Biochemist: The target is an acyl carrier protein from Streptomycetaceae: MTALYEPIKTKLAQHFNIPEDTITPDTTFDELGLDSLGKVELLCVLQDELGLRIPATDALSAGDTTFGQAVATVEAAQADGSAGEAAQHGTTAPVAGA

The starting nanobody, numbered sequentially along its chain, is: QVQLQESGGGLVQPGGSLRLSCAASGTFSINFYQGWYRQAPGKERELVASISSDGSTDYAESVEGRFTISRDNVKNTLYLQMNSLKPEDTAMYYCRDFGSGSWGQGTQVTVSS

Modelled complex:
Amino acid sequence: MTALYEPIKTKLAQHFNIPEDTITPDTTFDELGLDSLGKVELLCVLQDELGLRIPATDALSAGDTTFGQAVATVEAAQADGSAGEAAQHGTTAPVAGA
Amino acid sequence: QVQLQESGGGLVQPGGSLRLSCAASGTFSINFYQGWYRQAPGKERELVASISSDGSTDYAESVEGRFTISRDNVKNTLYLQMNSLKPEDTAMYYCRDFGSGSWGQGTQVTVSS
């Protein structure tokens, strides 16, 4: 369990309407109903809402990636500085219409 | 920092086609995803197509079989070919470079009879 596990779990649950208690380190994204596109959207959420660096590779693209593996990969991207940049301070993305 | 500029939107009848382009001012972060999002009035932005670093593509169920994402790494341009357009495809379309976290300004697509 790491500092990023719970924040990422909360965003995954909120954004994709997944009950948090179904998300464990061994849970795969397939079991949560996230396809490859959903995993890419999670990366966007992590950058824009949590300000996290994401891995330089397609870290979540493997078919049976578990949530624990995804969190570990994101954590490694924070420590090494070899990952893609965190989103700019403040948001540049358009928001949903009012 | 990468600046992105979308183009190719417009007004088209149902069943028509459009090809969107997203030109990067610098190099796309080719070790990361790029994607096309859309936002219809009163709705949240949704990811409709993505392309990975190795060129693998994925699509939202609502557009699969009709839209094709592609990337030209030499020209640093992302494309979205949209065929068999429906009124529900009406939205502002945005491209995103995941390495830099950059968004384009958007190009309007309107499908109306």
């Amino acid at each position: 369990m790491t500092a990023l596990y719970e924040p990422i779990k909360t965003k995954l649950a909120q954004h994709f309407n997944i009950p948090e208690d179904t998300i464990t380190p061994d849970t795969t994204f397939d079991e949560l109903g996230l396809d490859s596109l959903g995993k890419v959207e999670l990366l966007c959420v992590l950058q824009d809402e949590l300000g996290l660096r994401i891995p330089a590779t397609d870290a979540l693209s493997a078919g049976d990636t578990t949530f624990g593996q995804a969190v570990a990969t994101v954590e490694a991207a924070q420590a090494d500085g070899s990952a893609g940049e965190a989103a700019q301070h403040g948001t540049t993305a358009p928001v949903a219409g009012a | 920092q990468v600046q992105l500029q979308e183009s190719g939107g417009g007004l088209v009848q149902p069943g028509g086609s459009l090809r969107l382009s997203c030109a990067a001012s610098g190099t796309f972060s080719i070790n990361f995803y790029q994607g096309w999002y859309r936002q219809a009035p009163g709705k949240e932005r949704e990811l409709v197509a993505s392309i990975s670093s190795d060129g693998s593509t994925d699509y939202a169920e609502s557009v699969e079989g009709r839209f094709t994402i592609s990337r030209d790494n030499v020209k640093n341009t992302l494309y979205l070919q949209m065929n068999s357009l429906k009124p529900e495809d009406t939205a502002m379309y945005y491209c995103r470079d995941f390495g830099s976290g950059s968004w384009g300004q958007g190009t309007q697509v309107t499908v109306s009879s």

Structural biologist: All structures and effects on binding here are a prediction model's presumably reasonable guesses, not measurements.

Biochemist: What happens with the binder swaps N31Q and F32N?

Structural biologist: In CDR1, Asn31 grazes target Ala56 and Thr57, while Phe32 rests against target loop residues Ile54, Pro55, Ala56 and Gly84. Predicted affinity falls, so the start remains the running best. The mutant cannot be placed reliably, but a small polar asparagine probably covers that mostly nonpolar patch poorly.

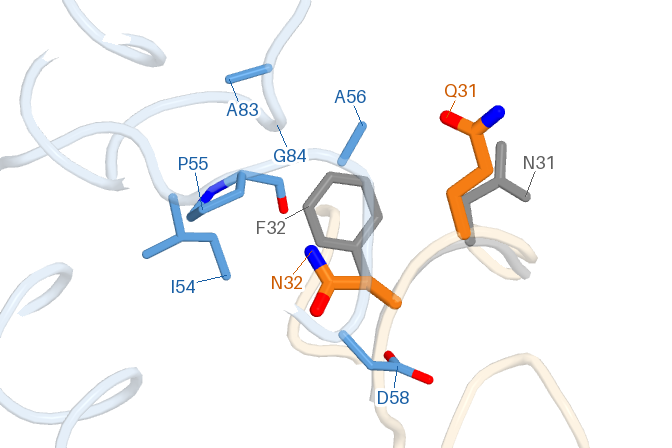
F32N and N31Q are overlaid on the earlier pose near target Ile54, Pro55 and Ala56, with old side chains gray, new ones orange and target residues blue. In every panel, a dashed line is a polar contact in that particular model; some don't hold up in repeat predictions, and the text doesn't count them.

Biochemist: What about N31Q with S52Y, Y59W and G99L?

Structural biologist: Besides binder Asn31, this changes two CDR2 residues: Ser52, which has no steady partner, and Tyr59, which brushes target Leu37. Gly99 in CDR3 shares a backbone hydrogen bond with target Glu85. The calculation strongly disfavors this mutant. Its pose is uncertain, though four larger side chains may crowd the interface.

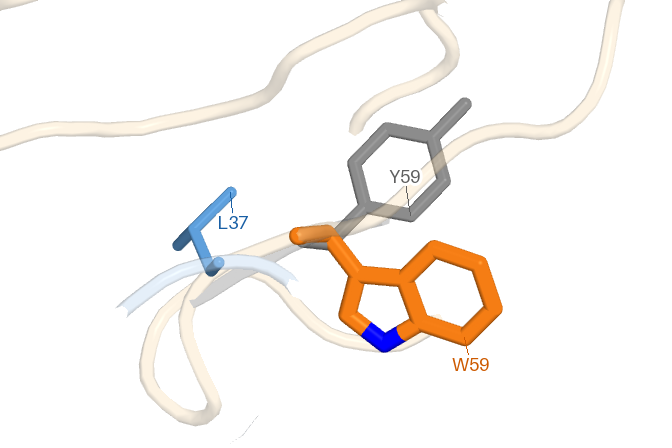
Y59W is overlaid on the earlier pose beside target Leu37.

Biochemist: And D54S, Y59F, R96P and F98Q?

Structural biologist: Binder Asp54 sits near the like-charged target Asp58, and Tyr59 by target Leu37. In CDR3, Arg96 touches target Cys44, hydrogen-bonds to Gln47 and forms a salt bridge with Asp48. Binder Phe98 lies against target Val40, Leu43, Cys44 and Ile54, its backbone bonding to Gln47. Predicted affinity is far lower. No dependable pose emerges, but losing both the charge and the ring facing this helix is a plausible cause.

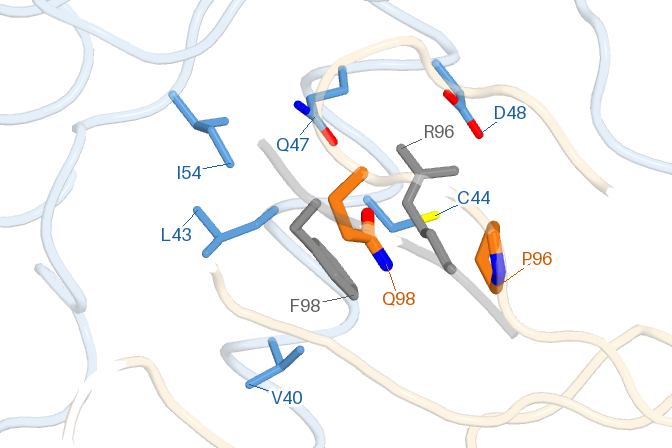
F98Q and R96P are overlaid on the earlier pose near target Val40, Cys44, Gln47 and Asp48.

Biochemist: How do D58S, R96I, F98I and G101H fare?

Structural biologist: The binder's own Asp58 contacts target Ser36, its Arg96 and Phe98 hold the helix, and its Gly101 skims target Gln47 and Thr92. This mutant is expected to be a much weaker binder. New contacts are unclear. Isoleucine offers neither arginine's charge nor phenylalanine's flat face, which may matter here.

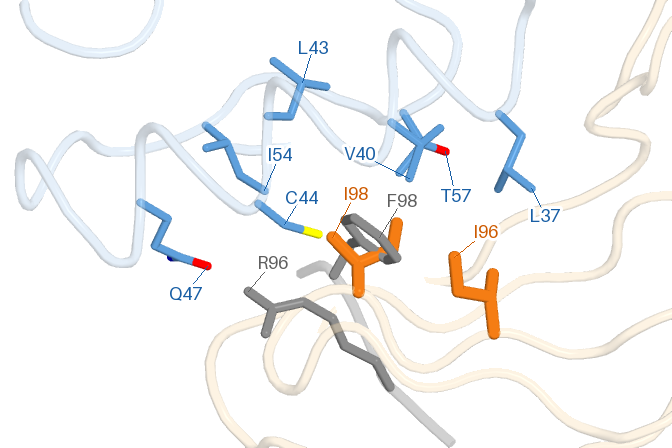
F98I and R96I are shown with target Val40, Leu43, Cys44 and Gln47.

Biochemist: What do F32I, D58L, G99H and G101I do?

Structural biologist: They replace the ring on the target's Ile54 loop, the aspartate at target Ser36, and the glycines by target Glu85 and Gln47. Predicted affinity decreases sharply. Without a trustworthy pose, the loss cannot be traced to any one swap.

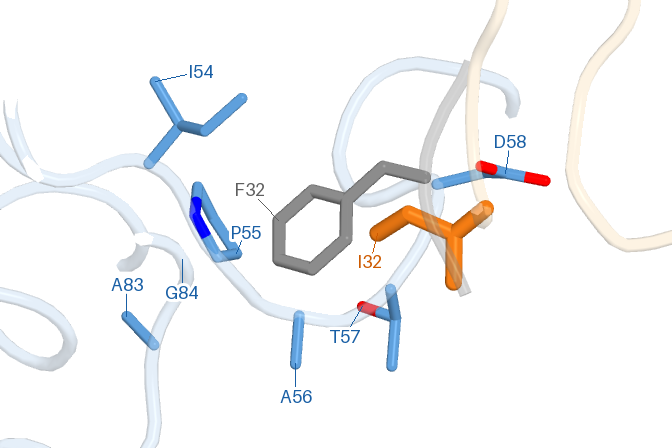
F32I is overlaid on the earlier pose near target Ile54, Pro55 and Ala56.

Biochemist: What about Y33P alone?

Structural biologist: Tyr33 in CDR1 leans on target Val40 and Leu43. Predicted affinity rises, and this mutant becomes the running best. Pro33 only grazes target Asp58, so contacts do not explain the gain. Proline restricts the backbone and might steady the loop carrying binder Phe32.

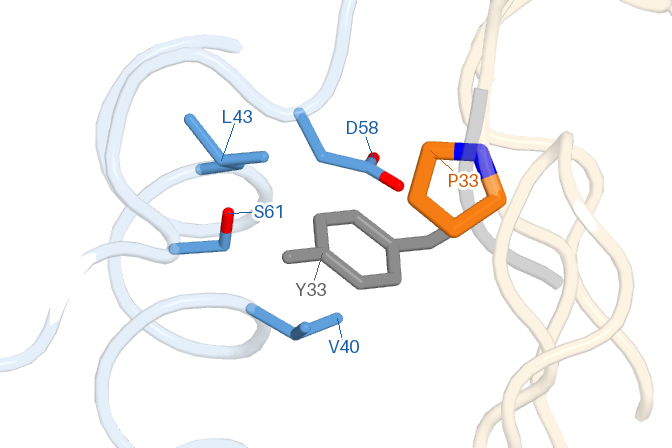
Y33P is shown with target Val40, Leu43 and Asp58.

Biochemist: And N31T on that background?

Structural biologist: Binder Asn31 lightly touches target Ala56 and Thr57. Predicted affinity is essentially unchanged, and the swap is not kept. Threonine makes the same faint contacts, suggesting that neither side chain contributes much.

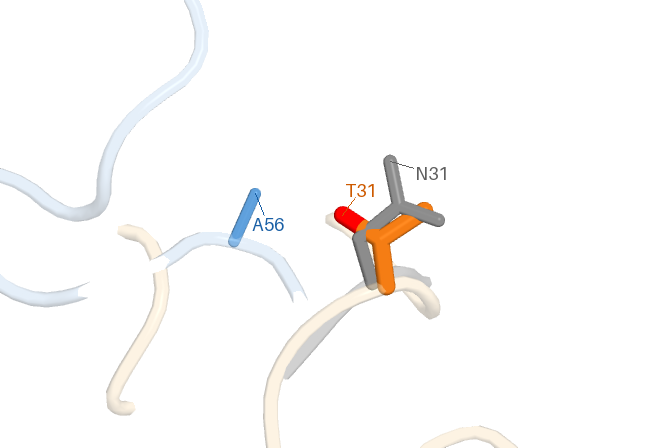
N31T is shown beside target Ala56.

Biochemist: What does P33E do?

Structural biologist: Binder Pro33 has just that glancing contact with target Asp58. Predicted affinity falls steeply, so proline stays. The mutant has no reliable placement. Unlike tyrosine or proline, glutamate would bring a negative charge near target Asp58 and the nonpolar Val40, probably a poor match for both.

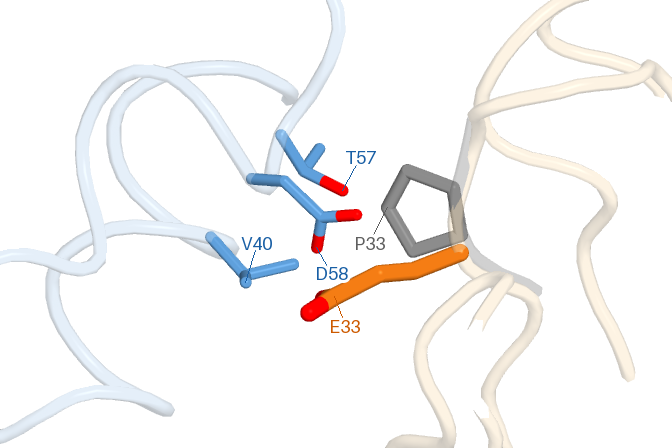
P33E is shown with target Val40, Thr57 and Asp58.

Biochemist: How about Y59F with F98M?

Structural biologist: Binder Tyr59 brushes target Leu37, and Phe98 spans target Val40, Leu43, Cys44 and Ile54. The pair is disfavored by the calculation. Phe59 keeps its light contact. Met98 retains target Val40, Cys44 and the backbone bond to Gln47, but loses Leu43 and Ile54.

The pose also shifts. Binder Ser52 gains a hydrogen bond to target Asp58, Phe32 leaves target Ala83, and framework Tyr37 loses both its hydrogen bond to target Glu41 and its contact with Cys44. Slender methionine may fill the site less well than a ring, although the swaps are not separated.

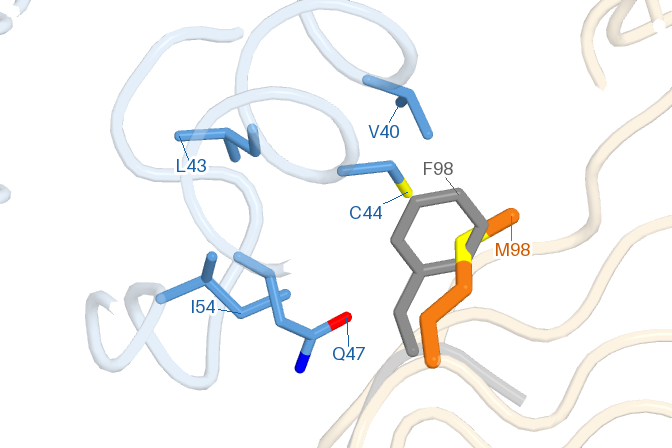
F98M is shown with target Val40, Leu43, Cys44 and Ile54.

Biochemist: What comes of F32W, R96G, G99D and S100A?

Structural biologist: In the running best, Phe32 covers its loop patch, including target Ala83, and Arg96 pairs with target Asp48. Binder Gly99 bonds to target Glu85, which Ser100 just reaches. Predicted affinity is much lower. The arrangement is unresolved, but removing a positive charge and adding a negative one probably suits this acidic surface badly.

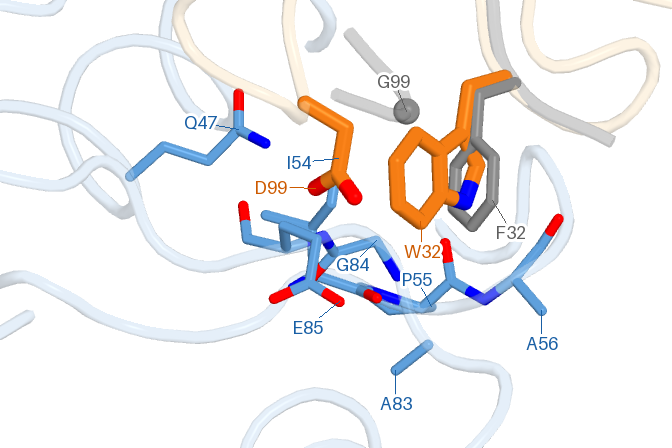
F32W and G99D are overlaid on the earlier pose near target Ile54, Pro55 and Glu85.

Biochemist: And F32I, D58G, Y59F and R96I?

Structural biologist: Binder Phe32 meets the target loops, Asp58 contacts target Ser36 and Leu37, Tyr59 skims that same leucine, and Arg96 bonds to target Gln47 and Asp48. A far weaker binder is expected. The prediction settles on no clear pose. Isoleucine cannot make arginine's polar bonds, which may be part of the cost.

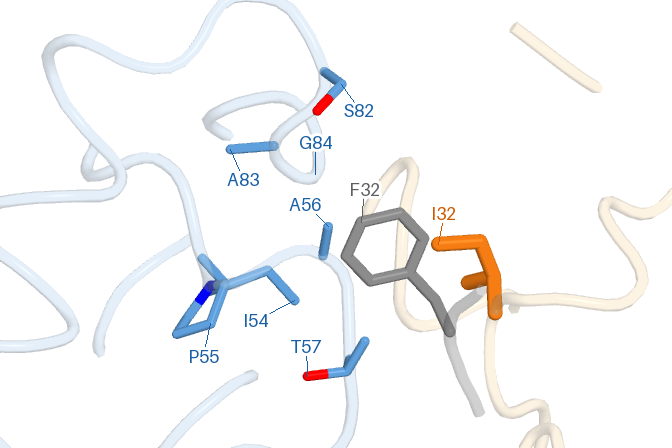
F32I is overlaid on the earlier pose near target Ile54, Ala56 and Ala83.

Biochemist: What about F32Y, S53L, R96K and G101F?

Structural biologist: Binder Phe32 and Arg96 start with those same contacts, while Ser53 grazes target Asp58 and Gly101 grazes target Gln47 and Thr91. Predicted affinity decreases greatly. In a shifted pose, binder Leu53 settles against target Thr57, and Phe101 against target Gln47. However, Tyr32 loses target Ala83 and Gly84, and Gly99 loses its bond to target Glu85. Lys96 keeps target Cys44 and Gln47 but lacks the salt bridge. The added packing apparently cannot offset these losses.

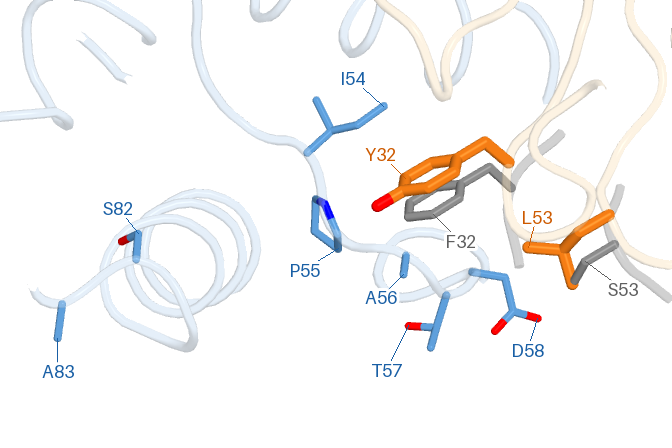
F32Y and S53L are shown with target Ile54, Pro55, Ala56 and Thr57.

Biochemist: How do G99K and G101A fare?

Structural biologist: Binder Gly99 holds target Glu85 through its backbone, and Gly101 scarcely reaches target Gln47 and Thr91. The calculation strongly favors this mutant, making it the running best. Lys99 keeps the backbone bond, adds a salt bridge to target Glu85, and lies along target Ala83, hydrogen-bonding to its backbone. Ala101 nestles against target Gln47 and Ala87. A complementary charge and a small added methyl group could both help, and their shares are unknown.

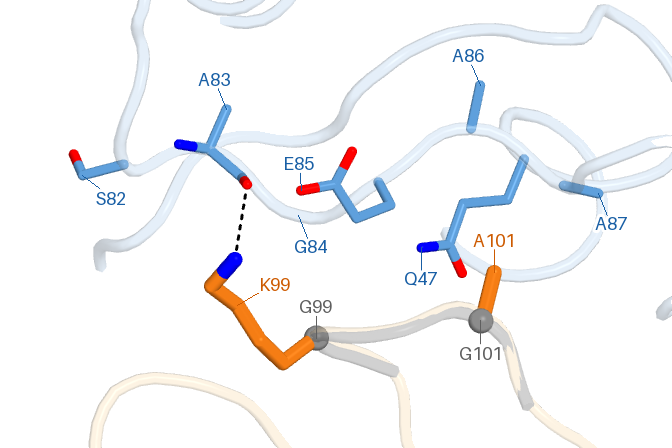
G99K and G101A are shown with target Gln47, Ala83, Glu85 and Ala87.

Biochemist: What happens on adding S52L, D54E, S56K and S100F?

Structural biologist: Binder Ser52 and Ser56 have no steady partners, Asp54 sits near the negative target Asp58, and Ser100 brushes target Glu85. Predicted affinity increases, and all four swaps join the running best. Phe100 rests on target Glu85, Leu52 skims target Ser36, Val40 and Thr57, and Lys56 grazes target Ser36. Glu54 makes no lasting contact.

Elsewhere, binder Asn31 gains a backbone hydrogen bond with target Thr57, Pro33 meets target Val40, and binder Asp58 hydrogen-bonds to target Ser36. Less repulsion and a closer fit may both contribute.

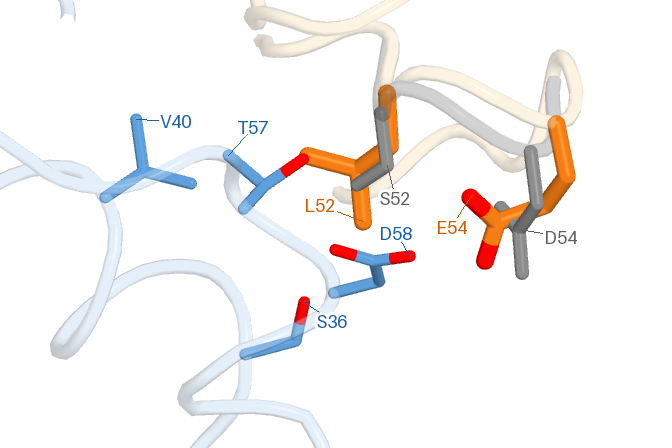
S52L and D54E are shown with target Ser36, Val40, Thr57 and Asp58.

Biochemist: And R96N alone?

Structural biologist: Binder Arg96 still engages target Cys44, Gln47 and Asp48. Predicted affinity falls sharply, so arginine stays. No convincing pose results, but this swap isolates the position. Asparagine is neutral and probably too short to span those partners.

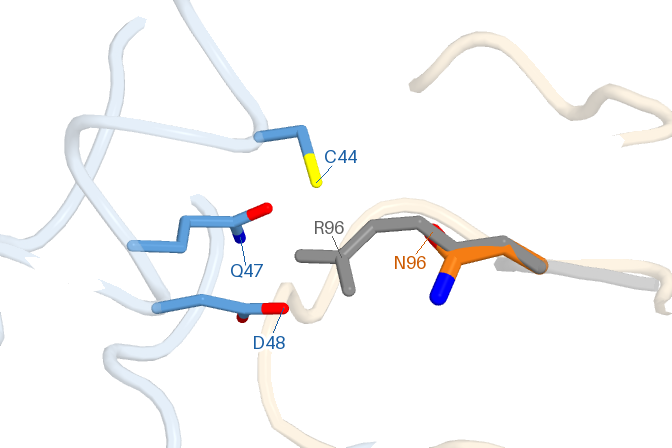
R96N is overlaid on the earlier pose near target Cys44, Gln47 and Asp48.

Biochemist: What about F32T, S53A, D58Y and Y59V?

Structural biologist: Binder Phe32 covers the loop patch and Asp58 bonds to target Ser36, while Ser53 and Tyr59 lightly touch target Thr57 and Leu37, respectively. This mutant is heavily disfavored by the calculation. Its contacts cannot be assigned, though threonine may leave much of the patch uncovered.

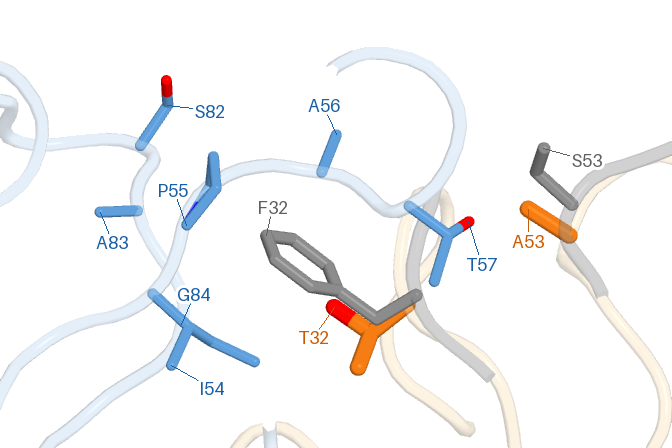
F32T and S53A are overlaid on the earlier pose near target Ile54, Pro55, Ala56 and Thr57.

Biochemist: Which design comes out best overall?

Structural biologist: The one carrying Y33P, S52L, D54E, S56K, G99K, S100F and G101A. Its interface is modelled confidently, and it is expected to be a much stronger binder than the start: QVQLQESGGGLVQPGGSLRLSCAASGTFSINFPQGWYRQAPGKERELVASILSEGKTDYAESVEGRFTISRDNVKNTLYLQMNSLKPEDTAMYYCRDFKFASWGQGTQVTVSS

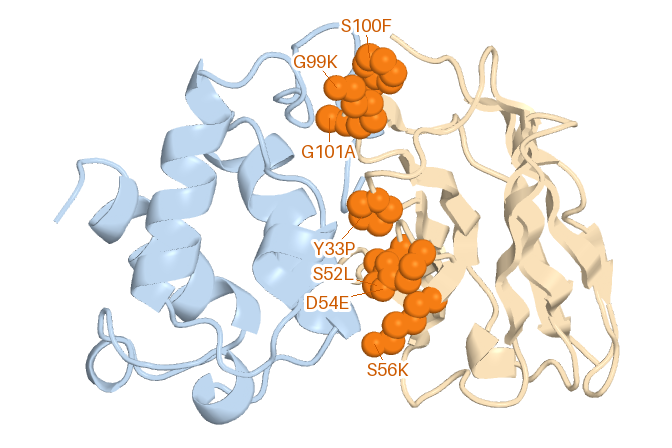
The final complex shows the target in pale blue and the binder in pale orange, with changed side chains as orange spheres.

Biochemist: So what does this target want from a binder?

Structural biologist: The predictions favor nonpolar cover for its hydrophobic patches, with positive charge near its acids. Binder position 96 prefers arginine, reaching target Gln47 and Asp48. Phenylalanine suits binder position 98, over target Val40, Leu43, Cys44 and Ile54, and position 32, against the target loops, although both rings are only ever replaced alongside other swaps. Framework Tyr37, Leu47 and Trp103 also contact the helix, but are never varied.

Around that core, the calculation favors proline at binder position 33, and lysine at 99 together with a small alanine at 101. In the final model, that lysine bonds to the backbone of target Ser82, Ala83 and Glu85 without the salt bridge, so charge may be only part of its value. Binder Leu52, Glu54, Lys56 and Phe100 are favored as a group.

The predictions argue against glutamate at binder position 33, against giving up Arg96, and against combinations that replace Phe32 or Phe98, even with chemically similar side chains.